# A minibinder against a Micrococcaceae carboxyltransferase domain-containing protein

The starting design is a 73-residue minibinder that lays its second and third helices against a carboxyltransferase domain-containing protein from Micrococcaceae.

Target sequence: MARNLGTLPLNGNTFPFSPTFTVVNVGSTAVRAIVSGADKMAVRKRVRALAQVLSTYDVPGLIRVVPTHDSLLVEFDPSLIEAPTLKRLVRLGDALASGP

Starting binder: MKRIRFKNKKDAEKFLKILRKYQPSARVYEEDGEIVIEVELDDKKDFFFFMLDLMKAFPEDFVDKVLEYLLSQ

Modelled complex:
């Protein structure tokens, strides 16, 4: 087996996300991305940037995004995309939309 | 441009098949008994959907390592 499936300079951190960003299940057809931080303007900006990325791309199974001041509700069709995959995709969207 | 190396040919072929959906002219070559695949996904949308396809096809820990590497400076 290839050593770590390639020559990657990776260590103990398995995903380069800020600890101020979490994604939780909301029922069976939504997830909620929650941004915490002391700077409320930065929190809101991060939420809006993520919402823009997700609504701009035509993600199969994504139905809508509903922003608040510190979170983004992401509704999805579970027959088209699984919640664990969507959670990771939301984290990816955040990484692409904003810096630390 | 980033270079990802595989010792396992089957994994390399699966990765390359996915990559070529978004980077059709992706180069591949052998070096020191390893398969080297060149990744140049500059378009954010292409990168986003490439990573989504990887999430469906590869173990979580591999996908995380690829993501961290491709986003590194």
């Amino acid at each position: 087996m290839a050593r770590n499936l390639g020559t990657l300079p990776l260590n103990g951190n398995t995903f380069p996300f800020s600890p101020t960003f979490t994604v939780v299940n909301v029922g069976s057809t939504a997830v909620r991305a929650i941004v915490s931080g002391a700077d409320k303007m930065a929190v809101r900006k991060r939420v809006r940037a993520l919402a823009q990325v997700l609504s701009t791309y035509d993600v199969p199974g994504l139905i809508r995004v509903v922003p608040t001041h510190d979170s983004l509700l992401v509704e999805f069709d579970p027959s088209l995309i699984e919640a664990p995959t969507l959670k990771r995709l939301v984290r990816l969207g955040d990484a692409l939309a904003s810096g630390p | 441009m980033k270079r990802i190396r595989f010792k396992n040919k089957k994994d390399a072929e699966k990765f390359l098949k996915i990559l070529r959906k978004y980077q059709p002219s992706a180069r591949v070559y052998e070096e020191d008994g390893e398969i080297v695949i060149e990744v140049e996904l500059d378009d954010k949308k292409d990168f986003f959907f490439f990573m989504l396809d990887l999430m469906k096809a590869f173990p979580e820990d591999f996908v995380d390592k690829v993501l961290e590497y491709l986003l590194s400076q």

Helix 2 sets F48 into a hydrophobic patch formed by target L54, Y57, V59, L89, L92 and L96. On helix 3, binder E60 and D64 form salt bridges with target R88, while later turns meet the target's N-terminal segment. All structures and binding outcomes here come from computation, not experiment. Each variant is made from, and compared with, the best design so far, called the reference.

## Helix 2 and its surroundings

The first variant, E34F with F62Y, is predicted to weaken binding. Neither original residue, on strand 3 and helix 3 respectively, holds a steady target contact. The variant cannot be placed reliably, so the cause is unclear.

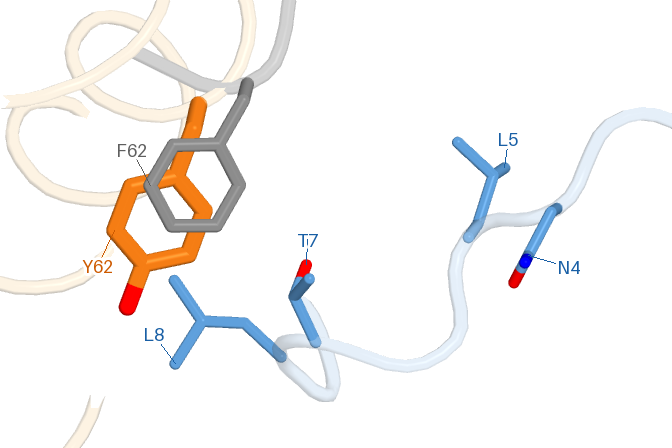
F62Y near target N4, L5, T7 and L8, with the old side chain gray, the new one orange and the target blue. Dashes in these pictures mark polar contacts in a single prediction; the text counts only contacts that most of the models share.

K45M, on helix 2, is expected to reduce affinity. The lysine lies against target Y57, and the methionine's position is uncertain. Methionine keeps a long aliphatic chain, so the lost charge may be what matters.

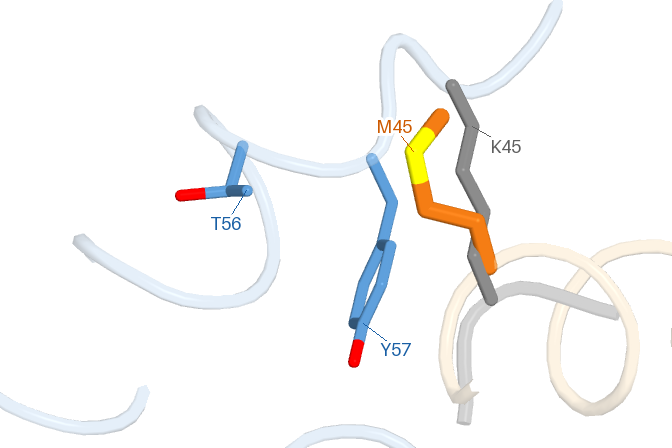
K45M beside target T56 and Y57.

Next door, K44F is predicted to weaken binding. K44 hydrogen-bonds to the backbone of target L96. There is no dependable model of the mutant complex, but a phenyl ring cannot donate that bond, which plausibly explains the loss.

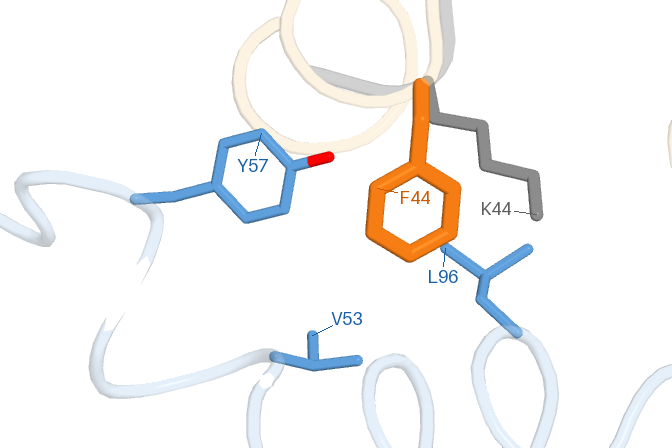
K44F with target V53, Y57 and L96.

With F49M, the prediction is that binding probably weakens. F49 rests on target Y57 and V59. A flat ring may cover them better than a flexible thioether, though the methionine's placement is unresolved.

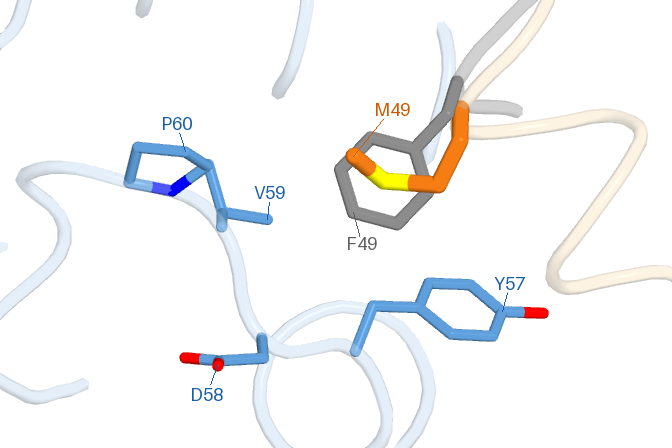
F49M alongside target Y57, D58, V59 and P60.

F48I is expected to reduce affinity. F48 spans the hydrophobic patch from target L54 to L96. The variant has no clear binding mode, but a shorter, β-branched side chain presumably cannot fill the same space. The starting design remains the reference.

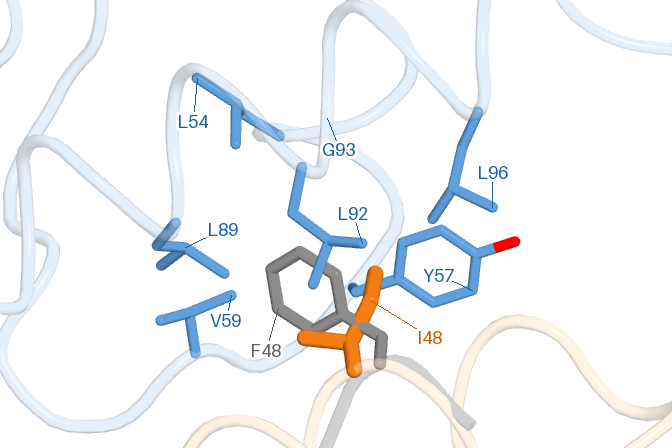
F48I amid target L54, Y57, V59, L89, L92 and L96.

## The periphery and the target's N-terminal segment

Together, D11K and Q73N are predicted to strengthen binding greatly, and both enter the reference. Neither position, in helix 1 or at the C-terminus, steadily touches the target before or after. The new contacts appear on strand 1: binder R3 meets target A2 and makes a backbone-to-backbone hydrogen bond with target R3, while binder I4 settles against target L5. Altered charge might favor this arrangement indirectly, but the contacts do not show how, or which mutation is responsible.

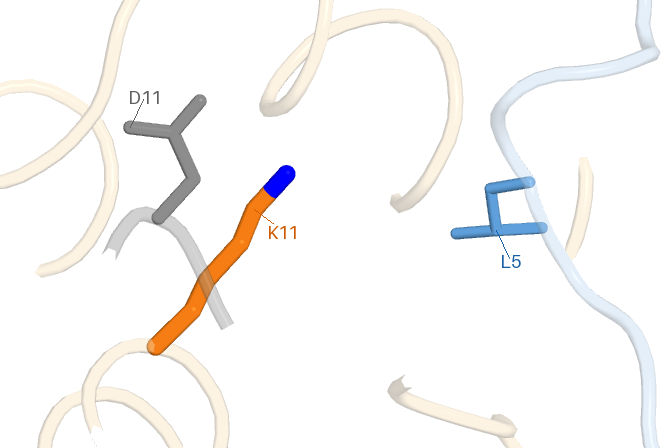
D11K, shown with target L5.

Reversing a charge on helix 3, E68K is expected to reduce affinity. The glutamate only grazes target P9 and L10, and the lysine finds no lasting partner. Binder E34 gains a hydrogen bond to target N4, while binder V36 leaves target A2. A positive charge here may disturb how the N-terminal segment lies.

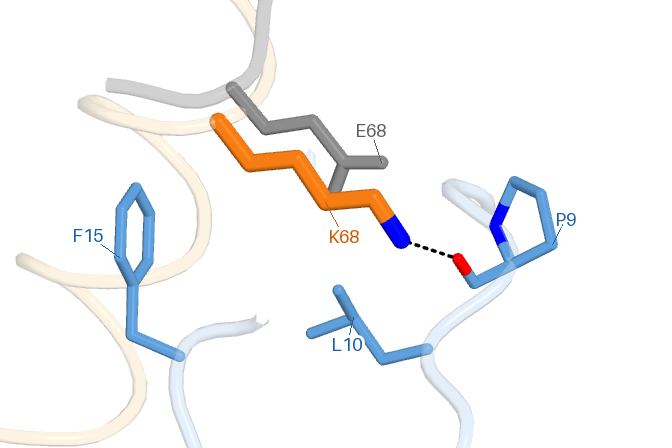
E68K near target P9, L10 and F15.

Y69Q leaves predicted affinity about the same, and is not kept. The tyrosine lies against target R3 and L5, whereas glutamine makes no persistent contact. The recently gained contacts of binder R3 and I4 also disappear, while binder K44 picks up a hydrogen bond to the backbone of target P100. Either that bond compensates or these N-terminal contacts contribute less than they appear to.

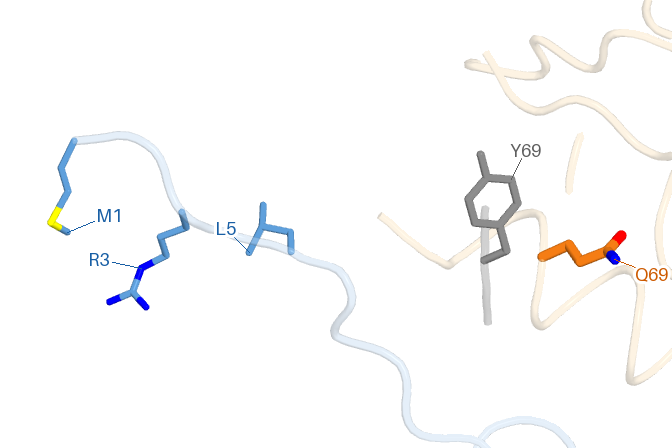
Y69Q with target M1, R3 and L5.

## The surface around target T85

L52Y, on helix 2, is expected to enhance affinity by a large margin and is carried forward. Leucine reaches only target L89; tyrosine keeps that contact and extends to I81 and T85. Binder E68 also comes to rest on target F15. The larger ring seems to cover surface that leucine leaves open, and its hydroxyl may suit this partly polar edge.

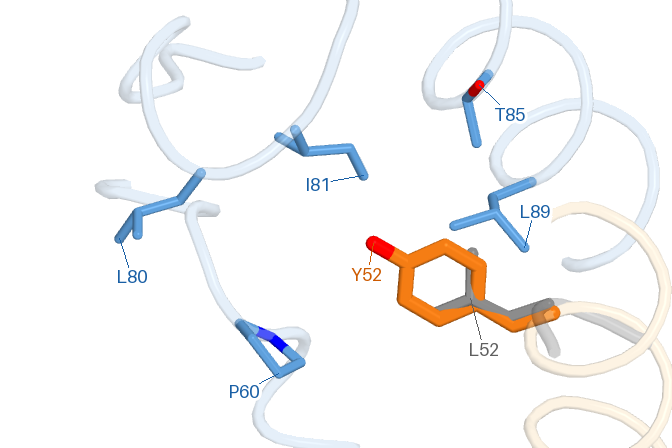
L52Y among target P60, L80, I81, T85 and L89.

On helix 3, E60F is predicted to strengthen binding, and joins the reference. Glutamate has a salt bridge and a backbone hydrogen bond with target R88. Phenylalanine gives up both, but stays against R88 and adds target P84 and T85. Binder K44, Y52 and M55 gain packing against target L96, P60 and T85 respectively, while binder D64 loses target F15. Broader nonpolar contact apparently outweighs the ion pair, perhaps because D64 still pairs with the arginine.

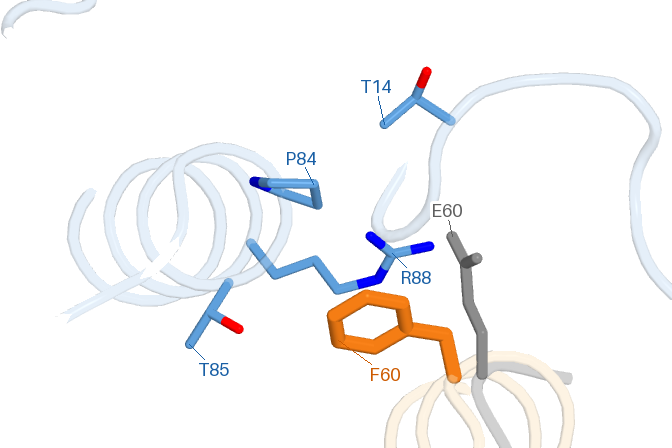
E60F with target T14, P84, T85 and R88.

## Across both interface helices

Combining F49S with E68D is expected to reduce affinity sharply. Serine loses the ring's contacts with target Y57 and V59, while aspartate stays on target F15. The binder shifts, and its R3 and I4 let go of the N-terminal segment. Loss of the ring is the likelier cause, consistent with F49M, though neither mutation is tested alone.

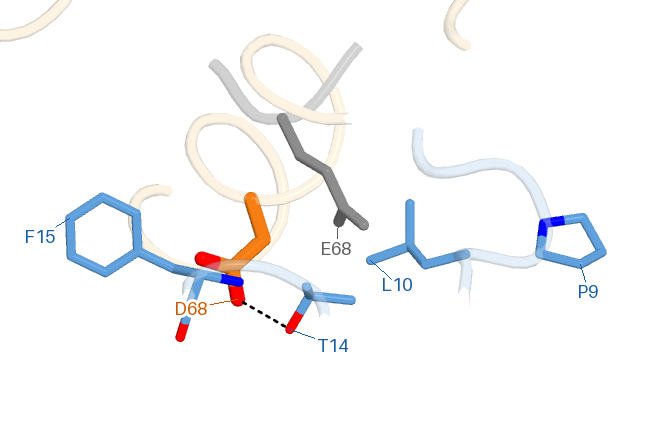
E68D near target P9, L10, T14 and F15.

For K44M with L67H, the prediction is much weaker binding. Methionine still touches target L96 but cannot make lysine's hydrogen bond to its backbone. Histidine keeps leucine's contacts with target F15 and L92 and adds P16, yet puts a polar ring among nonpolar neighbors. Either change could be costly.

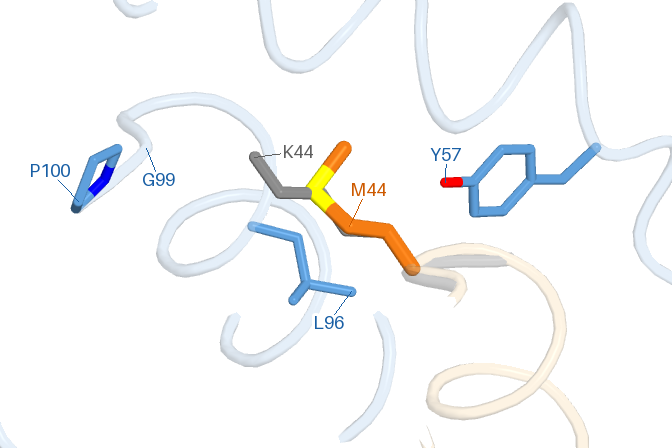
K44M beside target Y57, L96, G99 and P100.

K44D paired with F60V is predicted to weaken binding. Aspartate remains against target L96 without the hydrogen bond. Valine retains target R88 but falls short of P84 and T85. Binder Y52 and M55 lose target P60 and T85 respectively, although binder K65 gains target L8. Both mutations remove plausibly useful interactions, and their effects cannot be separated.

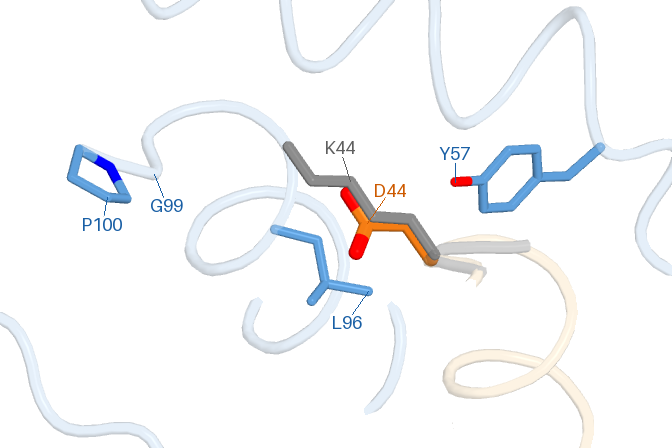
K44D with target Y57, L96, G99 and P100.

## Strand 1 and helix 3

The conservative pair R3K and K65R is expected to leave affinity essentially unchanged, so the reference stands. Binder K3 keeps the contact with target A2 and the main-chain bond to target R3, which needs no particular side chain. At position 65, arginine holds target L10 but loses lysine's packing and hydrogen bond with target L5, at no evident net cost.

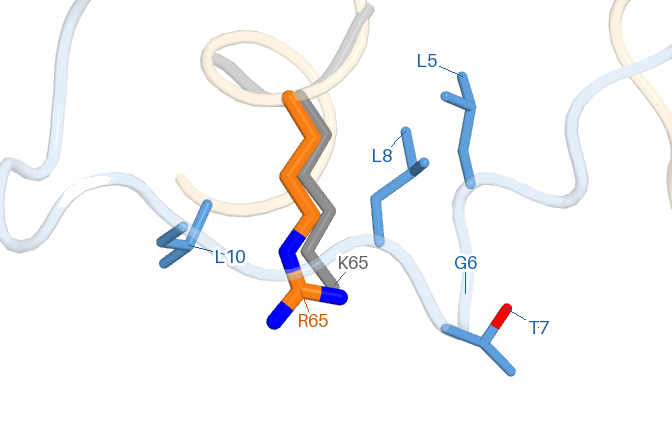
K65R along target L5, G6, T7, L8 and L10.

E68M makes no appreciable difference to predicted binding and is not adopted. Methionine trades target F15 for L8 and L10, and binder K65 also gains target L8. The acid thus seems dispensable, which suggests that the trouble with E68K lies in adding lysine.

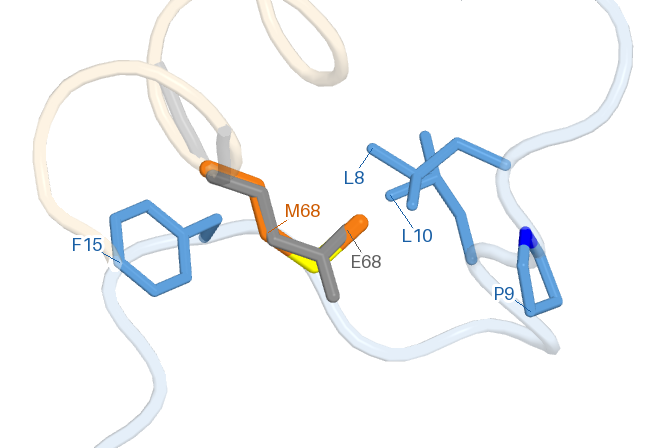
E68M near target L8, P9, L10 and F15.

D64I with L67I is predicted to weaken binding severely. In the reference, D64 supplies the remaining salt bridge to target R88, and L67 lies against target F15 and L92. The variant cannot be positioned with confidence. Removing the charge and placing β-branched residues in a helix could both contribute.

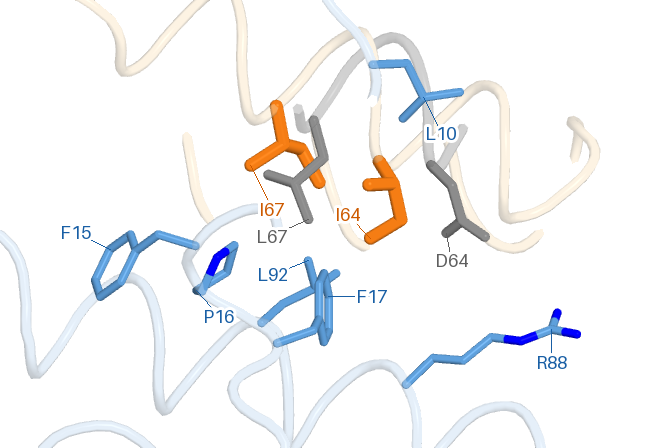
D64I and L67I with target L10, F15, P16, F17, R88 and L92.

## The whole interface

The best design carries D11K, L52Y, E60F and Q73N. Its interface is modelled with confidence, and it is expected to bind far more strongly than the start.

Final binder: MKRIRFKNKKKAEKFLKILRKYQPSARVYEEDGEIVIEVELDDKKDFFFFMYDLMKAFPFDFVDKVLEYLLSN

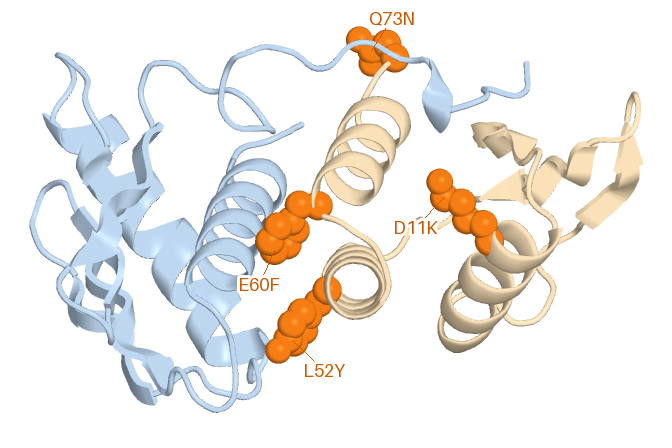
The final complex, with the target pale blue, the binder pale orange and side chains that differ from the start as orange spheres.

The predictions favor aromatic coverage of the target's hydrophobic face: binder F48 in the central patch, probably F49 over target Y57 and V59, and binder Y52 and F60 around target T85. At the rim they favor lysines at binder positions 44 and 45, the former donating a hydrogen bond to the backbone of target L96. Paired mutations suggest keeping an acid at 64 for target R88 and leucine at 67 for target F15 and L92. Binder K11 and N73 are favored together, for reasons the contacts leave open.

Binder positions 3, 65, 68 and 69 tolerate some change. The changes to avoid, on these predictions, are smaller side chains at the aromatic positions 48, 49, 52 and 60, loss of the hydrogen-bond donor at 44, and lysine at 68.